# A nanobody against an Achromobacter response regulator

The target was a response regulator from Achromobacter.

Target sequence: MTDQPLTQCKPTAVLVVEDDETARWLIAELLDQAGYLVSQAGNADEALRCLRDHADIRAIITDIEMPGTMNGFEMALQVKAERPHLVFMITSGRRCHGAHQLPIGMVFGLKPWAPDDMLAILGSLLLGSPAQS

Starting nanobody, numbered sequentially along the chain: EVQLVESGGGLVQPGGSLRLSCAASGFSFSYYAMSWVRQAPGKGLEWVSYISGSSSRINYADSVKGRFTISRDNSKNTLYLQMNSLRAEDTASYYCARLSFLEGGLDVWGQGTLVTVSS

In silico complex, binder last:
């Protein structure tokens, strides 16, 4: 096994979770262009598999209204509890009802994302996470 | 330290009712899905019921559906199982267990509480 070069840092790994293939691809392309290492998932089960397989993922951009065995918001809350250093950008076509107070490192945004806003918010979340020493 | 402690088991006659409690500590209980699992004497484990962190999703094994009710009180960090119309075949040790999405299974278990249904 060859060790990594001493002169380069690894790109930050992110996961995009979105059931609309076109939207997922566009978000992934934006993040790739910005220098992130991007994984994609079309549903909650794929997303969990990806997280199990890639412990180095630092951020998840997820649509709360995905089909699956649980709603995306509830999944995100438990995943955050299991890995507190993960940051989340949670999106919806409508405001989340339920009055949950979001943990540190999670933000909620209404669709559609403005590309520059998405990148700025993600950057702020990653800088504000204390698990990133 | 993460702990689950069951209570409420005992001896009950067929047709009777019993309520089990599971006190959780050491983790953010309200964010975790929880299950009840039972083991009859000399038998393997049998999943009984599941409840999501917010109680928005609840499922039961066919063998208990209509007779058992799972619930939780997140303000008290407590999981419950109300068991009605008990039968001899419900005799088992009942375990409270926490679901881990990232481990893909039940990662923390209580010590169990024994329920005996007998005349």
């Amino acid at each position: 096994m060859t060790d990594q070069p001493l002169t380069q840092c690894k790109p930050t790994a992110v996961l995009v979770v979105e059931d609309d293939e076109t939207a997922r691809w566009l978000i992934a392309e934006l993040l790739d262009q910005a220098g992130y290492l991007v994984s994609q998932a079309g549903n909650a089960d794929e997303a969990l598999r990806c997280l199990r397989d890639h412990a180095d993922i630092r951020a998840i951009i997820t649509d709360i209204e995905m089909p699956g065995t649980m709603n995306g918001f509830e999944m995100a809350l438990q995943v955050k509890a299991e890995r507190p250093h993960l940051v989340f950008m949670i999106t919806s076509g409508r405001r989340c009802h339920g009055a949950h107070q979001l943990p540190i490192g999670m933000v909620f945004g209404l669709k559609p994302w403005a590309p520059d806003d998405m990148l700025a918010i993600l950057g702020s979340l990653l800088l504000g996470s204390p698990a990133q020493s | 330290e993460v702990q689950l402690v069951e209570s409420g088991g005992g001896l009950v006659q067929p047709g009777g009712s019993l309520r089990l409690s599971c006190a959780a500590s050491g983790f953010s209980f309200s964010y975790y899905a929880m299950s009840w699992v039972r083991q009859a004497p000399g038998k393997g484990l049998e999943w009984v019921s599941y409840i999501s962190g917010s109680s928005s999703r609840i499922n039961y094994a066919d063998s208990v559906k209509g007779r058992f009710t799972i619930s939780r009180d997140n303000s008290k960090n407590t999981l419950y199982l109300q068991m009605n119309s008990l039968r001899a075949e419900d005799t088992a040790s009942y375990y409270c267990a926490r679901l881990s999405f990232l481990e893909g299974g039940l990662d923390v278990w209580g010590q169990g509480t024994l329920v005996t249904v007998s005349s």

Every structure and every statement about binding here comes from computation, not measurement.

## The CDR3 and CDR2 loops

The first candidate combined Phe101→Thr and Glu103→Asn in CDR3. Phe101 had rested against the target's Leu48, Met70 and Gln78, while Glu103 only grazed target Glu82. In this variant, the predicted interaction was greatly weakened, and no reliable pose emerged. Losing a large hydrophobic side chain was a plausible cause, though the two mutations were not separated.

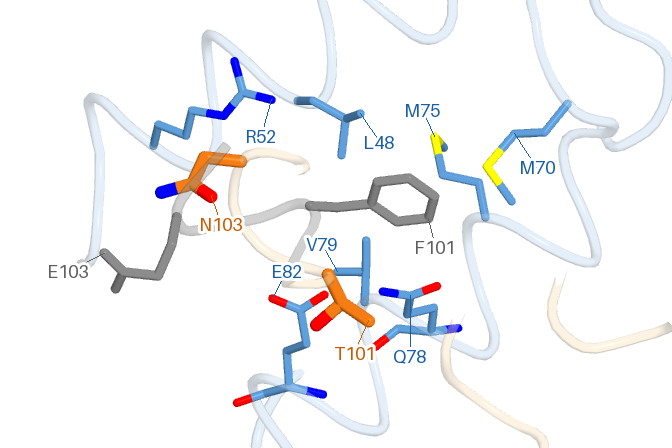
Phe101→Thr and Glu103→Asn laid onto the parent's pose, with old side chains gray, new ones orange and target residues, including Leu48, Met70 and Glu82, blue. Dashes in these pictures mark polar contacts in a single prediction; only those that persist from model to model count as bonds in the text.

Gly53→Asp changed a CDR2 residue that lightly touched the target's Glu74. Per the model, it probably impaired recognition severely, leaving no dependable pose. A carboxylate here may have repelled Glu74 or crowded the loop.

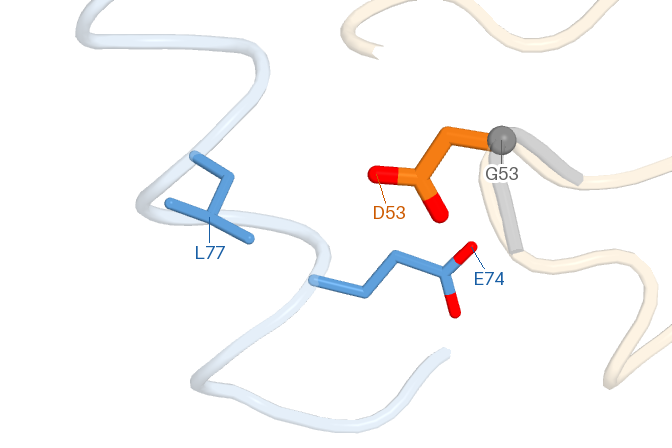
Gly53→Asp laid onto the parent's pose, near target Glu74 and Leu77.

Next came Ser100→Tyr, at a CDR3 serine hydrogen-bonded to the target's Glu82. It was predicted to hurt binding badly, and the nanobody could not be placed with confidence. The ring was probably too bulky for this site.

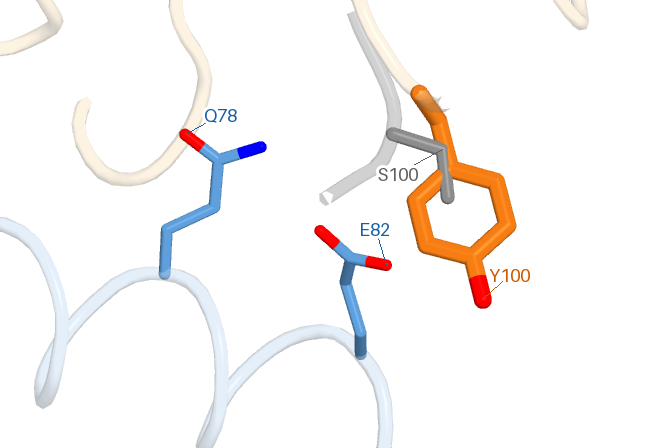
Ser100→Tyr laid onto the parent's pose, near target Gln78 and Glu82.

Ser100→Asp replaced the same hydrogen-bonding serine. The modelled interaction was greatly weakened, again without a trustworthy pose. Aspartate probably put a negative charge where the target's Glu82 had accepted a hydrogen bond.

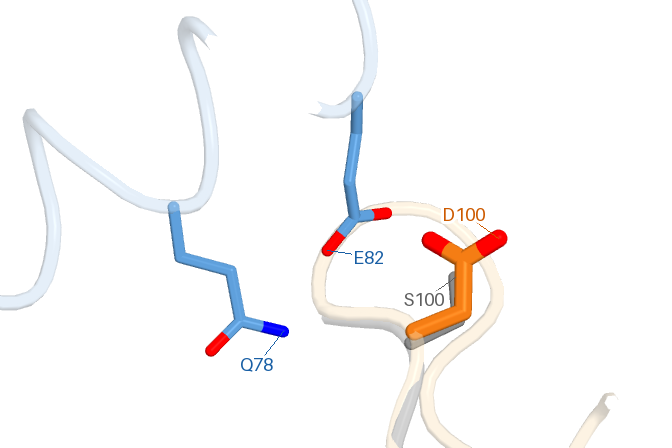
Ser100→Asp laid onto the parent's pose, near target Gln78 and Glu82.

## CDR1 and its neighbouring loops

Tyr32→Leu removed a CDR1 ring that lay across the target's helical residues Gln78, Ala81 and Glu82. Per the model, it probably impaired recognition, and the pose became uncertain. Leucine may have covered this surface less well than a flat ring.

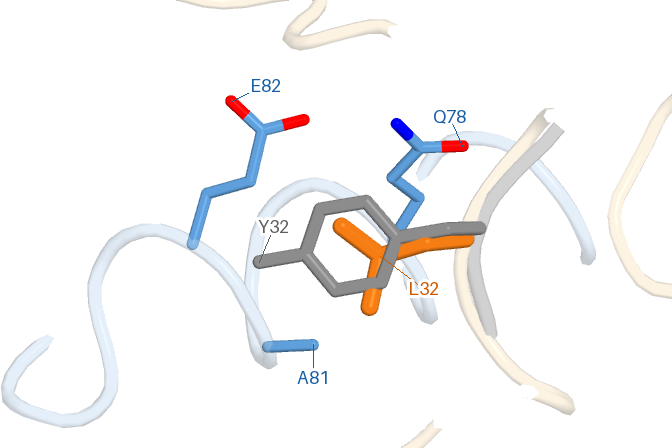
Tyr32→Leu, with target Gln78, Ala81 and Glu82.

Ala33→Ser altered the adjacent residue, whose backbone hydrogen-bonded to the target's Gln78. Predicted binding hardly changed. Serine kept that bond and added another to Gln78, but the gain may only have repaid the cost of stripping water from a hydroxyl. The starting design remained the parent.

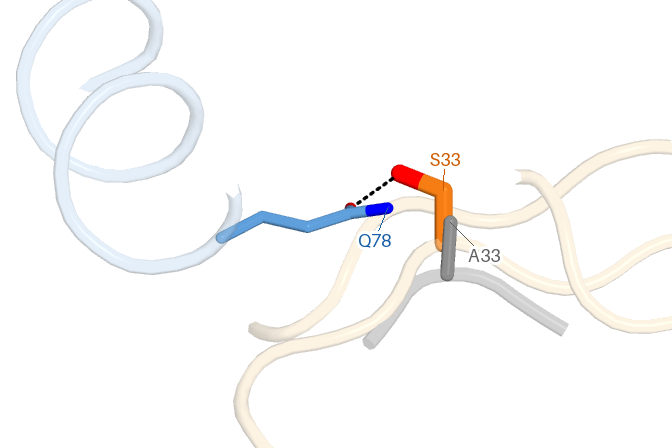
Ala33→Ser, with target Gln78.

Tyr31→Ala was paired with Ser54→Gly. Tyr31 had leaned on the target's Leu77 and Ala81, and Ser54 in CDR2 had bonded to target Glu74 through both backbone and hydroxyl. The computed interaction was weakened, with no convincing pose. Both mutations removed a contacting side chain, so either could have been responsible.

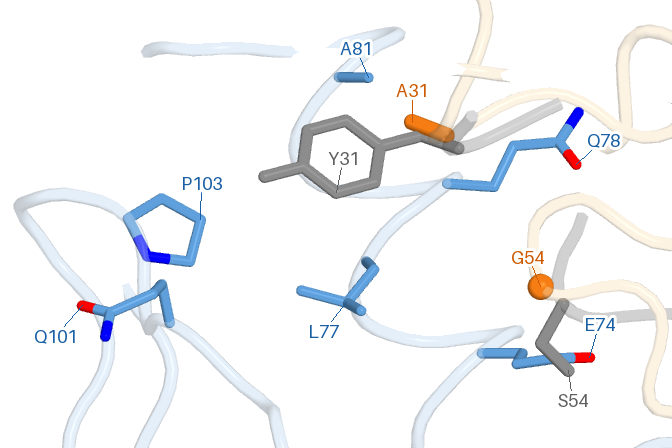
Tyr31→Ala and Ser54→Gly, with target residues including Glu74, Leu77 and Ala81.

Another candidate joined Ala33→Met to Phe101→Leu. Ala33 had offered its backbone bond to target Gln78, while Phe101 had packed on the target's Leu48, Met70 and Gln78, with backbone bonds to Arg52 and Glu82. Per the model, the pair probably enhanced recognition. All those contacts survived, Met33 reached target Met70, and Leu101 also touched target Met75. Nonpolar side chains more flexible than a ring may have fitted this hydrophobic patch well, though neither mutation could be credited alone. This candidate became the parent.

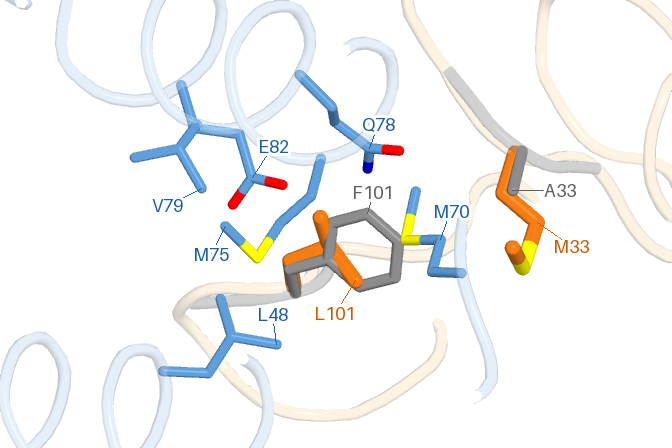
Ala33→Met and Phe101→Leu, with target residues including Leu48, Met70, Met75 and Gln78.

## CDR3 and the flanking aromatics

Leu99→Tyr changed a CDR3 residue that met the target through a backbone bond to Gln78. It was predicted to help binding. Tyrosine kept the bond and added no target contact, so the contacts did not explain the gain; the ring may have steadied the loop. Tyr99 was carried forward into the new parent.

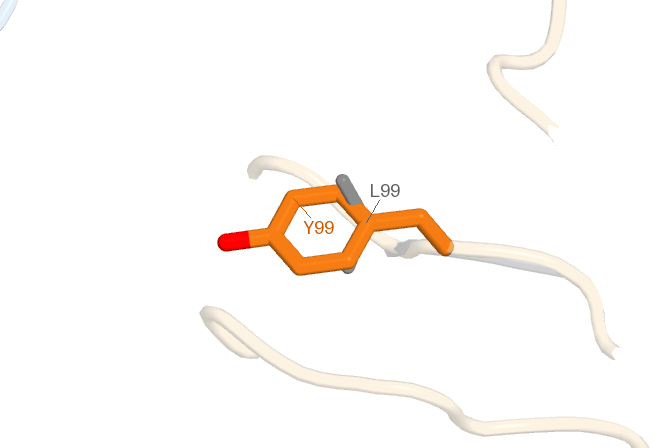
Leu99→Tyr, with no target residue close enough to be drawn.

Ser100→Leu returned to the serine bonded to target Glu82. In this variant, the predicted interaction was weakened. Leucine packed against Glu82 instead, and the nanobody's Tyr32 lost its contact with that residue, although its Arg57 gained a bond to the backbone of target Gly68. As with tyrosine at position 100, bulk was a likely problem.

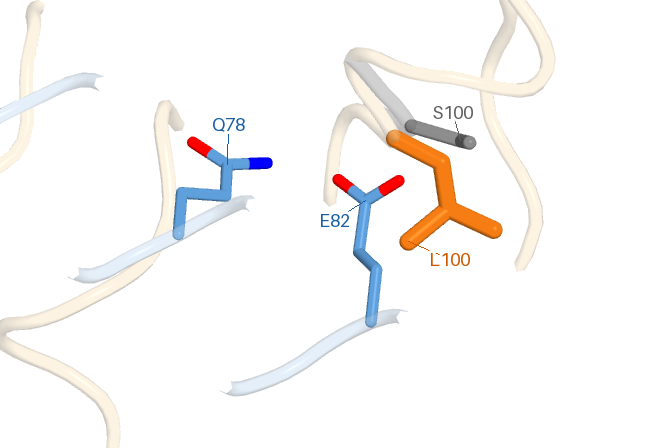
Ser100→Leu, with target Gln78 and Glu82.

Leu101→Tyr and Leu102→Tyr were tried together. Leu101 had nestled against the target's Leu48, Met75 and Gln78, and Leu102 against Leu51, Val79, Glu82 and Arg83. Per the model, the pair probably impaired recognition. Tyr101 kept Leu48 but traded Met75 and Gln78 for Arg52, Val79, Glu82 and Arg83. Tyr102 packed only on Arg83 and lost a backbone bond to target Arg52. Two large, polar-tipped rings apparently fitted the patch poorly, despite new contacts from the nanobody's Tyr50 and Arg57.

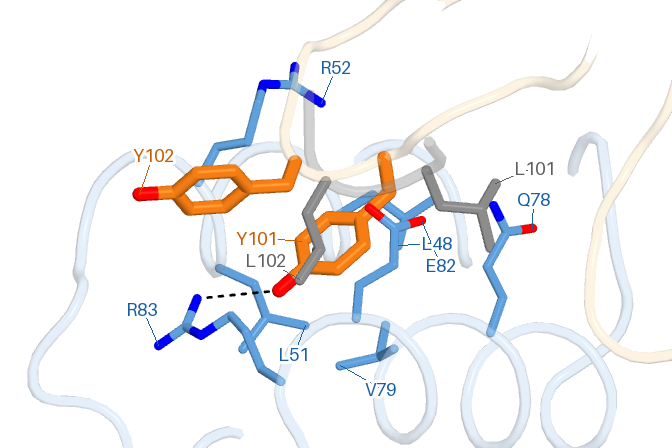
Leu101→Tyr and Leu102→Tyr, with target residues including Leu48, Leu51, Val79 and Arg83.

Tyr32→Trp accompanied the reversion Tyr99→Leu. Tyr32 had covered the target's Gln78, Ala81 and Glu82, and Tyr99 had supplied the backbone bond to Gln78. The pair was predicted to hurt binding, although both positions kept their partners. Undoing the earlier gain at position 99 could have accounted for this, leaving the effect of Trp32 unresolved.

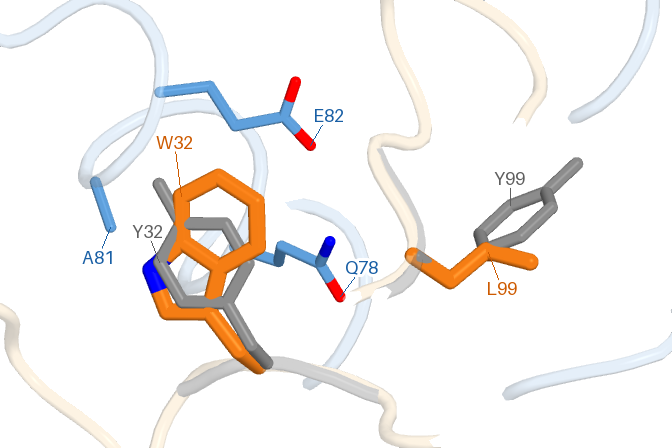
Tyr32→Trp and Tyr99→Leu, with target Gln78, Ala81 and Glu82.

Tyr31→Trp and Leu102→Phe enlarged two packing residues, the first lying on the target's Leu77 and Ala81, the second on Leu51, Val79, Glu82 and Arg83. The modelled interaction was preserved. Trp31 additionally reached target Pro103, and Phe102 kept the leucine's packing but lost the backbone bond to target Arg52. Elsewhere in the nanobody, Tyr50 and Arg57 gained contacts while Leu101 left target Met75. Gains and losses may have cancelled, and the parent was retained.

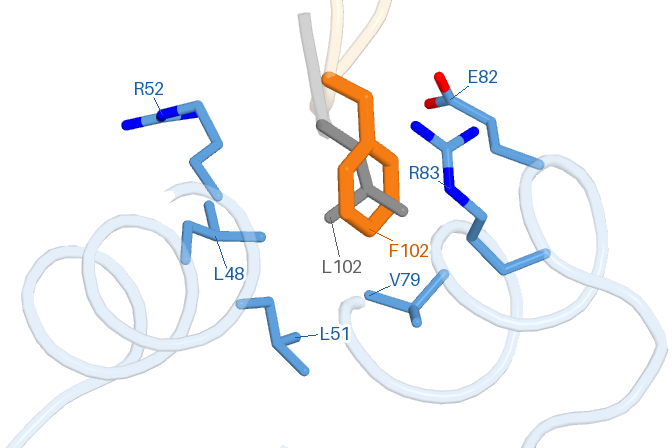
Leu102→Phe, with target residues including Leu51, Val79, Glu82 and Arg83.

Tyr99→Arg and Ser100→Thr changed the residues bonded to the target's Gln78 and Glu82, respectively. Per the model, they probably left recognition intact. Arg99 kept the backbone bond, whereas Thr100 merely brushed Gln78 and Glu82. Nearby packing loosened, while the nanobody's Met33 and Tyr50 gained contact with target Thr69. The serine's hydrogen bond thus seemed dispensable in this combination, perhaps because threonine was still small and uncharged. Neither mutation was kept.

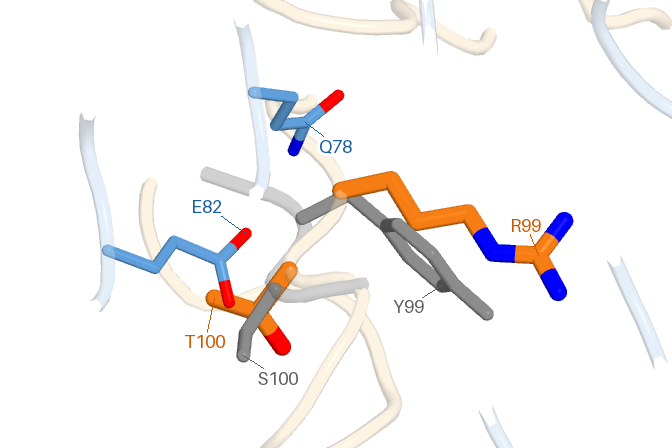
Tyr99→Arg and Ser100→Thr, with target Gln78 and Glu82.

## The rim and the hydrophobic patch

Arg57→Glu in CDR2 was combined with Leu106→Tyr in CDR3. In the parent, Arg57 only skimmed the target's Thr69 and Asn71, and Leu106 had no lasting target contact. The pair was predicted to help binding. Neither new residue touched the target consistently, so any effect was presumably indirect, perhaps through loop shape or overall charge. Both mutations passed into the new parent.

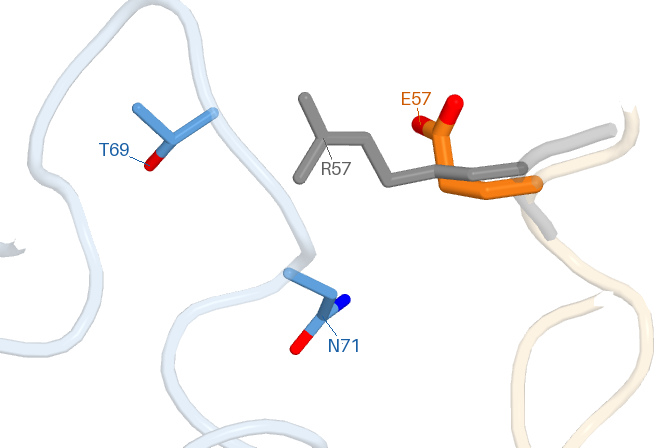
Arg57→Glu, with target Thr69 and Asn71.

Leu101→Asp replaced the side chain packed against the target's Leu48, Met75 and Gln78. The predicted interaction was greatly weakened, and no credible pose remained. Aspartate probably sacrificed the packing while forcing a charge into nonpolar surroundings near the target's Glu82.

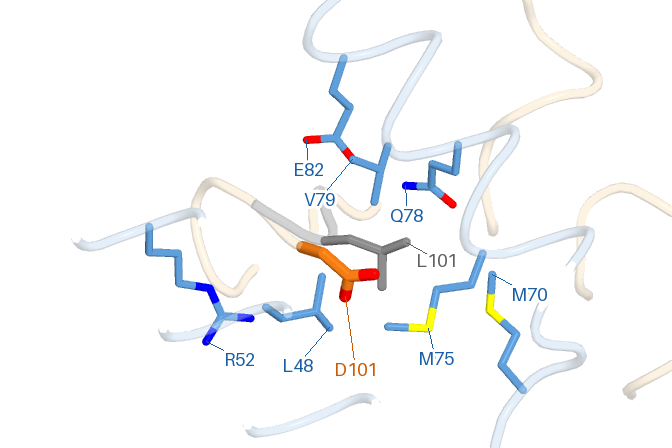
Leu101→Asp laid onto the parent's pose, near target residues including Leu48, Met75 and Glu82.

## The assembled interface

The best design carried Ala33→Met, Arg57→Glu, Leu99→Tyr, Phe101→Leu and Leu106→Tyr. It was predicted to bind far better than the start, with moderate confidence in the modelled interface.

Final sequence: EVQLVESGGGLVQPGGSLRLSCAASGFSFSYYMMSWVRQAPGKGLEWVSYISGSSSEINYADSVKGRFTISRDNSKNTLYLQMNSLRAEDTASYYCARYSLLEGGYDVWGQGTLVTVSS

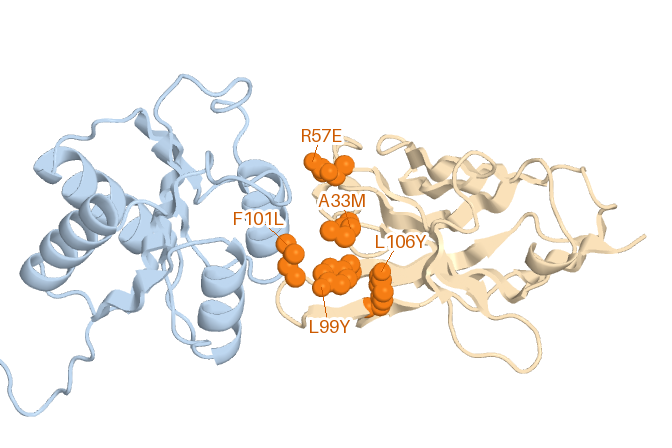
The final complex, with the target pale blue, the nanobody pale orange and side chains that differ from the start as orange spheres.

The predictions favored nonpolar side chains at nanobody positions 101 and 102, against the target's Leu48, Leu51, Met75 and Val79, with backbone bonds to its Arg52 and Glu82. Leucine served at both, and phenylalanine was tolerated, whereas aspartate at 101 and paired tyrosines were disfavored.

Along the target helix from Leu77 to Glu82, they favored aromatic rings at nanobody positions 31 and 32, and a small, uncharged residue at 100. Positions 33 and 99 held target Gln78 through their backbones and accepted varied side chains, with methionine and tyrosine in the best design. Target Glu74 was held by the nanobody's Ser52, Gly53, Ser54 and Ser56. Above all, the predictions argued against bulk at position 100 and against acidic side chains facing the target's Glu74, Glu82 or hydrophobic patch.